# Nanobody mutants against a bacterial aspartyl protease

Target, a bacterial aspartyl protease: MGMTYIQLKVANPKLARKSVSQRFLVDSGAIYTVAPNSILKRLGIKPHSKRVFTLANGETAERQVGDALFAYRGQMAASPVVFGEKNDSNLLGTVTLESMGFILDPLQRELKTLPMNLVAFR

Starting nanobody (VHH): ELQLVESGGGLVQAGGSLTVSCAASGRLSSYYALGWSRQAPGKERELVAVINSDGNTKYADTVKGRFTISRDNAKNTLYLQMNSLKPEDTAMYYCAAYDVDDDIKIYWGQGTQVTVSG

Modelled complex:
């Protein structure tokens, strides 16, 4: 049983014709996706906020947050993305996974599609 | 080149409903995804709804439960049904088609204005 890595296309939701294929560790324990600062800036993605995160060693760190477009296996969604610094892992978080309609199967370590939602809204 | 033309925008009172449409010159069913984005005055364009090629839909949190994206392949038209409209929904609404090959390409329409008063 190993770690689950996938390759996603990442793009600026506002600018056509640029994307980067980026490898991410799928991490069901991470809420937010983390991508290299350098690729997000290359794509012209601008941070809109900052957030404080607790790192694995218990220390806190501030990171910039923006929005990116993600495409994988016939699905596309916009999702918040954290501007990762050089010591950060490239993580695919639950917000992005669920925005794209996937969930990590913890027993088989593979992405499965989410169940079809009931659509009766008032 | 794909051309997208939005229509159906206008003035509506808060709490009201409106449907905007997007007609296409090429087959919408051949694209990776279709979507609606909006741009309010002084703000950046934001994606509000996506319909993927398998029919799965996604919405921004600000519109979830109020907006419904749909498509009609026979009429080659994309729709956005907007209910319970609020003044903050006032924006130019753009449809988009997304093609994913070696890169992500976005084809935009010219937009249709939605203005919510009250």
């Amino acid at each position: 049983m190993g770690m689950t890595y996938i390759q996603l296309k990442v793009a600026n939701p506002k600018l056509a014709r640029k994307s980067v294929s980026q490898r991410f560790l799928v991490d069901s324990g991470a809420i937010y996706t983390v991508a290299p600062n350098s690729i997000l800036k290359r794509l012209g993605i601008k941070p809109h906020s900052k957030r404080v995160f607790t790192l694995a060693n218990g220390e806190t760190a501030e990171r910039q947050v923006g929005d990116a477009l993600f495409a994988y296996r016939g699905q596309m969604a916009a999702s918040p993305v954290v501007f990762g610094e050089k010591n950060d892992s490239n993580l695919l978080g639950t917000v992005t996974l669920e925005s794209m309609g996937f969930i990590l199967d913890p027993l088989q370590r593979e992405l499965k599609t989410l169940p079809m939602n009931l659509v009766a809204f008032r | 080149e794909l051309q997208l033309v939005e229509s159906g925008g206008g003035l509506v009172q808060a709490g009201g409903s409106l449907t905007v449409s997007c007609a296409a010159s090429g087959r919408l069913s051949s694209y990776y995804a279709l979507g609606w984005s909006r741009q309010a005055p002084g703000k950046e364009r934001e994606l509000v709804a996506v319909i993927n090629s398998d029919g799965n839909t996604k919405y921004a949190d600000t519109v979830k439960g109020r907006f419904t994206i749909s498509r009609d392949n026979a009429k080659n038209t994309l729709y956005l049904q907007m209910n319970s409209l609020k003044p903050e929904d006032t924006a130019m609404y753009y449809c988009a088609a997304y093609d994913v090959d070696d890169d992500i390409k976005i084809y935009w329409g010219q937009g249709t204005q939605v203005t919510v008063s009250g």

The site centres on a largely nonpolar strand surface carrying target L69, A71 and M76, flanked by the target's K9 to S19 segment and a helical patch at S99 and M100. From the nanobody, Y32 and A33 in CDR1 lie against target M76, N52 and D54 in CDR2 hydrogen-bond to target Q75, and CDR3 reaches across to target K9, A11 and S19. Numbering runs sequentially along each chain and follows no antibody scheme.

Every structure and outcome here is a computed prediction, and none comes from an experiment. Each mutant is built on the best design so far, the incumbent, and compared with it.

1. K58V is predicted to be helpful. The CDR2 lysine rests against target S99 and M100, whereas valine sits between target A77 and S99. Binder I104 also picks up contacts with target A71 and M76. A compact, uncharged side chain probably suits this patch better than a flexible cation, and the mutant becomes the incumbent.

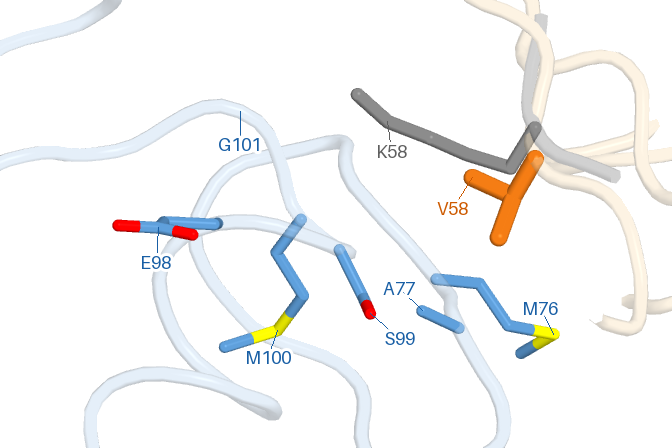
K58V beside target A77, S99 and M100, with the old side chain in gray, the new one in orange and target residues in blue. Throughout, dashed lines are the polar contacts of just the one model drawn; only those that persist from model to model count as bonds in the text.

2. For N52Y, the predicted effect is strongly negative. In CDR2, the asparagine hydrogen-bonds to target Q75 and to the backbone of target M76. The mutant cannot be placed reliably on the protease, but a bulky ring seems unlikely to reproduce those close polar contacts.

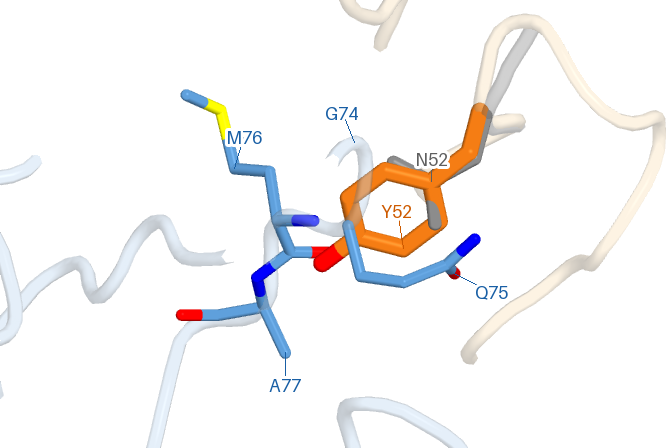
N52Y, laid onto the incumbent's pose, near target G74, Q75 and M76.

3. I104Q brings a large predicted loss. This CDR3 isoleucine nestles among target A11, S19, L69, A71 and M76, a mostly hydrophobic pocket. No dependable complex emerges with glutamine, plausibly because its amide would have to shed water with few hydrogen-bond partners in return.

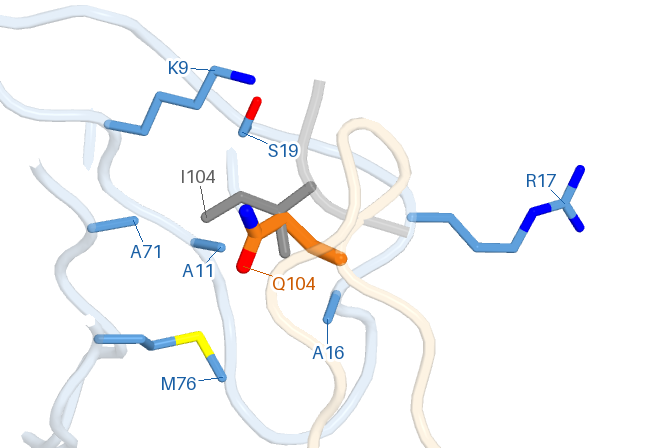
I104Q among target A11, S19, A71 and M76.

4. Y32D+V58Q is predicted to be harmful. Binder Y32 covers target A71, G74, Q75 and M76 and hydrogen-bonds to the target backbone at Y72, G74 and Q75. Aspartate replaces that broad ring with a short, charged group, while glutamine removes the valine that meets target A77 and S99. The new arrangement is uncertain, and either mutation could account for the loss.

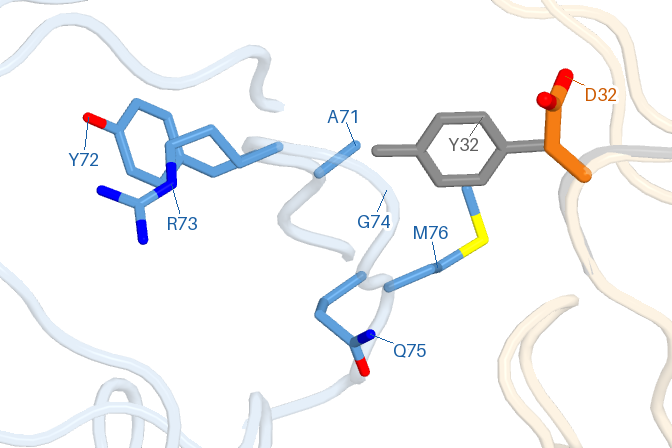
Y32D, superposed on the incumbent's pose, with target A71 through M76.

5. With Y32D+I104A, the predicted loss is large. The pair removes both the CDR1 ring lying over target G74 and Q75 and most of the CDR3 side chain reaching target A11 and L69, leaving no convincing binding mode. Both original residues touch target A71 and M76, so that surface may lose cover from two sides, although the separate costs are unknown.

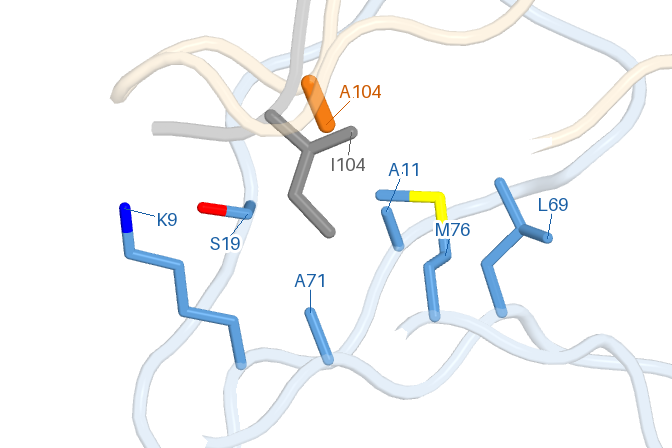
I104A with target A11, L69, A71 and M76.

6. I104G alone is predicted to be very harmful. Glycine offers no side chain to the pocket between target A11, L69 and M76, and the nanobody's position becomes uncertain. An unfilled pocket is the simplest explanation, perhaps compounded by a more flexible CDR3.

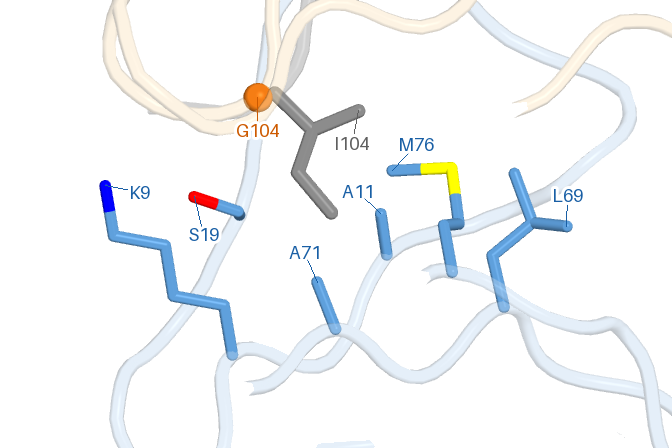
I104G in the region of target A11, S19, L69 and M76.

7. N52I has a strongly negative predicted effect. Isoleucine is much nearer asparagine in size than tyrosine is, but its side chain cannot hydrogen-bond to target Q75 or the M76 backbone. With neither replacement giving a trustworthy complex, the likely common cause is loss of the amide.

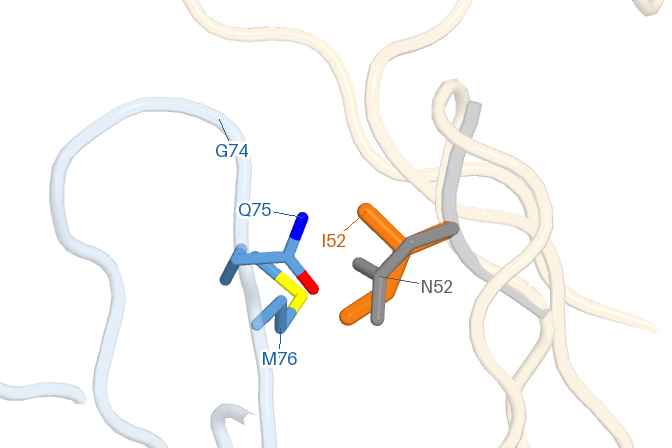
N52I, placed on the incumbent's pose, beside target G74, Q75 and M76.

8. I104L produces a large predicted loss. Leucine has the same volume as isoleucine and much the same hydrophobicity, yet no reliable fit against target A11, L69, A71 and M76 results. This suggests that shape matters too: isoleucine branches at the beta carbon, leucine one atom farther out, which could alter either the packing or the loop's conformation.

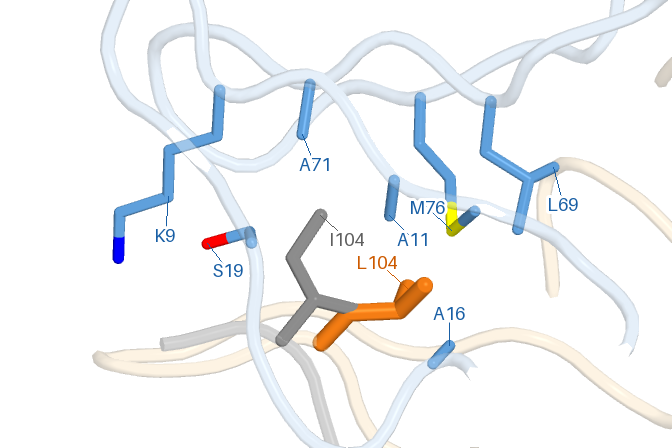
I104L surrounded by target A11, L69, A71 and M76.

9. D103S+I104L is predicted to be very harmful. Binder D103 hydrogen-bonds to both the side chain and the backbone of target S19. Whether the shorter serine could do so is unclear, since the mutant has no well-defined placement. I104L is already very costly alone, so all we learn about D103S is that it fails to rescue it.

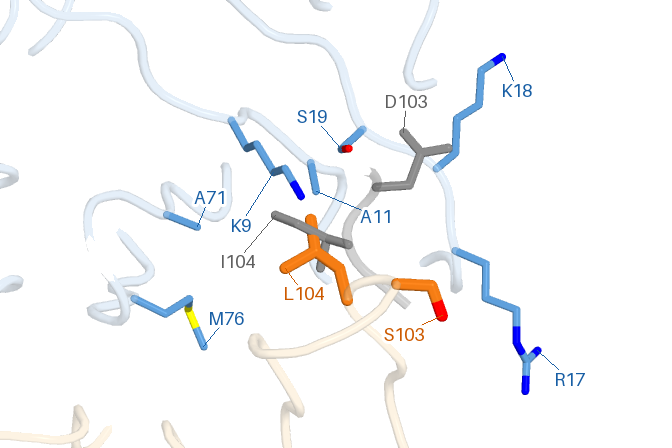
D103S+I104L near target K9, A11, K18, S19 and M76.

10. For I104R, the predicted effect is strongly negative. Arginine would bring a long, charged side chain into the nonpolar pocket at target A11, L69 and M76, with target K9 nearby. Crowding and charge burial are both plausible penalties, though there is no secure model of the new contacts.

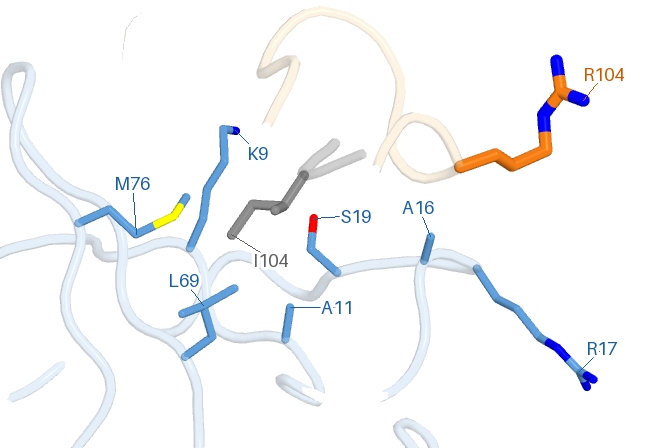
I104R, overlaid on the incumbent's pose, with target K9, A11, L69 and M76.

11. V58E leads to a large predicted loss. The valine against target A77 and S99 gives way to a carboxylate, and the complex is no longer well defined. Valine outranks both lysine and glutamate, which suggests that this position disfavors a long, charged side chain of either sign.

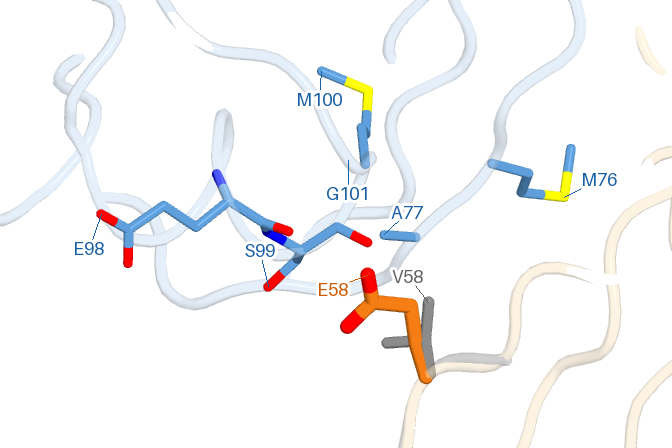
V58E, set onto the incumbent's pose, near target A77, E98 and S99.

12. V100E is predicted to be harmful. This CDR3 valine leans on target K9, so one might expect glutamate to form a salt bridge, but no credible pose supports one. The valine may be useful mainly as a small nonpolar surface against the lysine's aliphatic stem. The K58V design remains the incumbent.

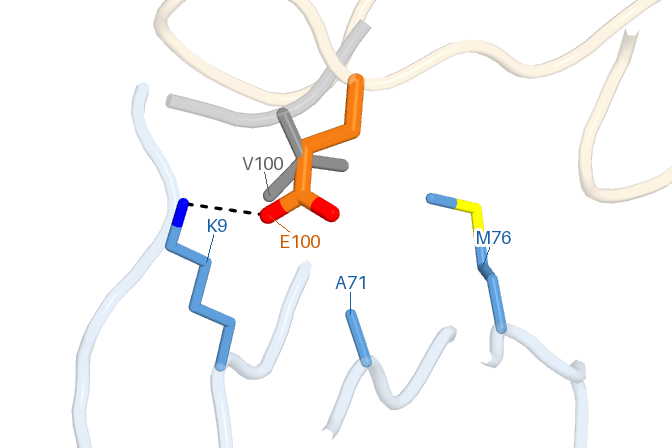
V100E alongside target K9, A71 and M76.

13. Y98S+I106D carries a large predicted loss. In CDR3, Y98 lies against target L69 and M76, and I106 touches target A16. Both mutations trade nonpolar surface for small polar groups, which probably explains why no clear binding mode survives. Neither is tested alone, so the cost cannot be apportioned.

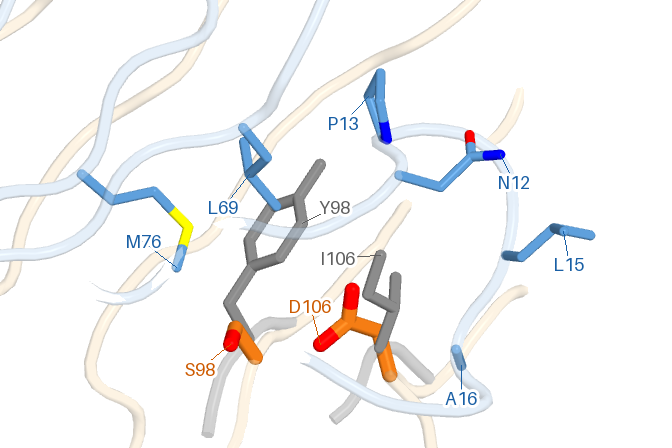
Y98S+I106D, laid onto the incumbent's pose, with target P13, A16, L69 and M76.

14. D54N gives a predicted gain. The CDR2 aspartate hydrogen-bonds to target Q75, whereas asparagine bonds to the backbone of target E98 and rests against target S99. Unlike a carboxylate, an amide can donate hydrogen bonds, and its neutrality may ease the approach to acidic E98. Elsewhere, binder N56 gains a hydrogen bond to target S99, binder V58 meets target S79, and the backbone of framework R45 bonds to target K14, suggesting that the whole nanobody settles differently. D54N is carried forward.

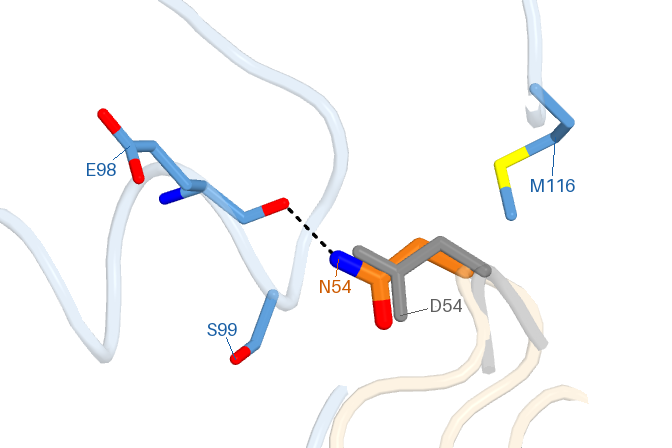
D54N, with the previous binder laid onto the new pose, beside target E98, S99 and M116.

15. The predicted effect of D99T is positive. Aspartate and threonine at this CDR3 position both merely graze target M76. Meanwhile, binder V58 loses contact with target D67, binder I104 with target M76, and binder D103 with the backbone of target S19. The contacts do not explain the gain, although removing a charge from an acidic loop might favor its bound shape. This mutant becomes the incumbent.

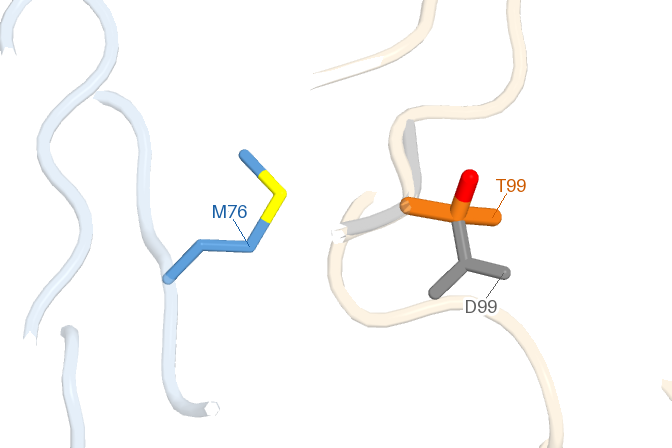
D99T next to target M76.

16. D103Q is predicted to be harmful. Aspartate hydrogen-bonds to target S19, while glutamine gives up that bond and only brushes target K9. Binder I104 also leaves target A11, and both it and binder I106 gain contact with target A16. The short carboxylate may help hold CDR3 in register, and it stays.

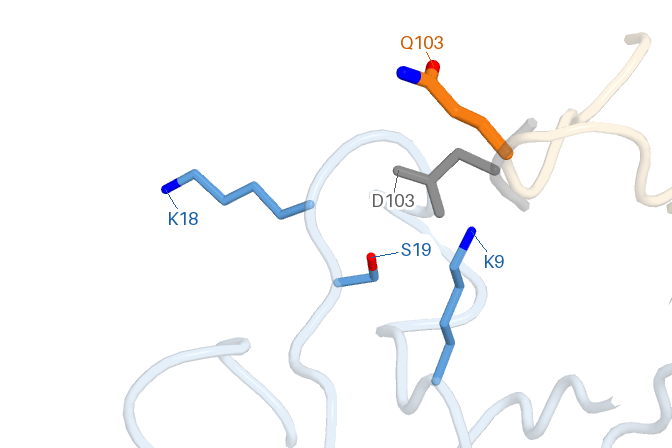
D103Q with target K9, K18 and S19.

17. Y32N+V58Y yields a predicted gain. In the incumbent, V58 now lies on target A78 and S79; tyrosine keeps those contacts, extends to target P80 and D67, and hydrogen-bonds to the latter. In CDR1, asparagine retains the bond to the target G74 backbone and the contact with target M76, but no longer covers target Q75. Binder A33 regains target M76, binder N52 exchanges target A77 and A78 for bonds to the M76 and S99 backbones, and binder N54 loses its bond to target E98. The broader footprint of Y58 is an attractive explanation, but neither mutation is isolated, and both are kept.

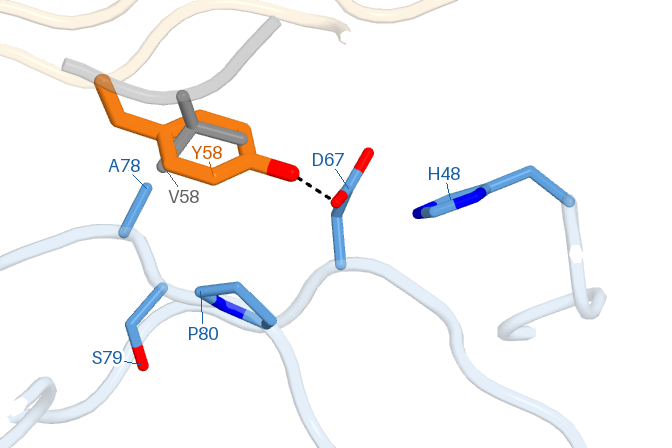
V58Y among target H48, D67, A78, S79 and P80.

The best design overall is Y32N+D54N+K58Y+D99T relative to the start, with a large predicted gain and a confidently modelled interface.

Its sequence: ELQLVESGGGLVQAGGSLTVSCAASGRLSSYNALGWSRQAPGKERELVAVINSNGNTYYADTVKGRFTISRDNAKNTLYLQMNSLKPEDTAMYYCAAYTVDDDIKIYWGQGTQVTVSG

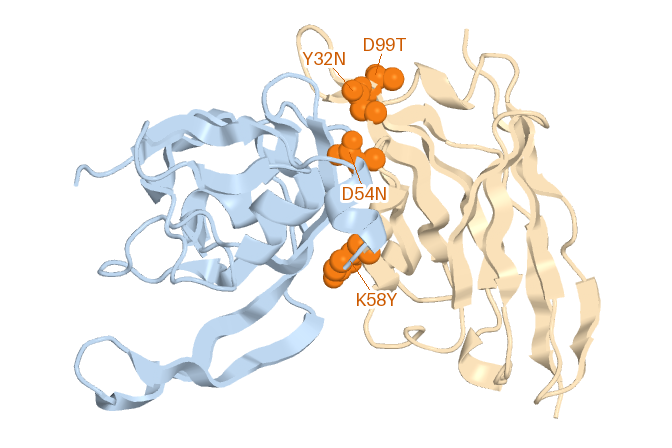
The whole final complex, with the target in pale blue, the binder in pale orange and the side chains that differ from the start as orange spheres.

The predictions favor a binder that covers the nonpolar surface around target A11, L69, A71 and M76 with closely fitting side chains. Binder I104 is the clearest case, since smaller, polar, charged and even isomeric replacements all bring large predicted losses. Valine is preferred to glutamate at binder position 100. Binder Y98 and I106 extend the nonpolar cover, though they are only tested together.

Around that core, the predictions favor short polar side chains on the binder: asparagine at 52 for the target backbone, asparagine at 54, which finally bonds to target Q75 and the M100 backbone, and aspartate at 103 for target S19. Binder position 58 does best uncharged, with valine or, better, with tyrosine spanning target D67 and A78 to P80 when paired with N32. Threonine is preferred to aspartate at binder position 99, for reasons that remain unclear.

The changes to avoid are replacing binder I104, removing the amide at 52, putting glutamine at 103 and placing a charge at 58 or an acid at 100. Aspartate at 32 or 106 is also suspect, but that evidence comes only from double mutants.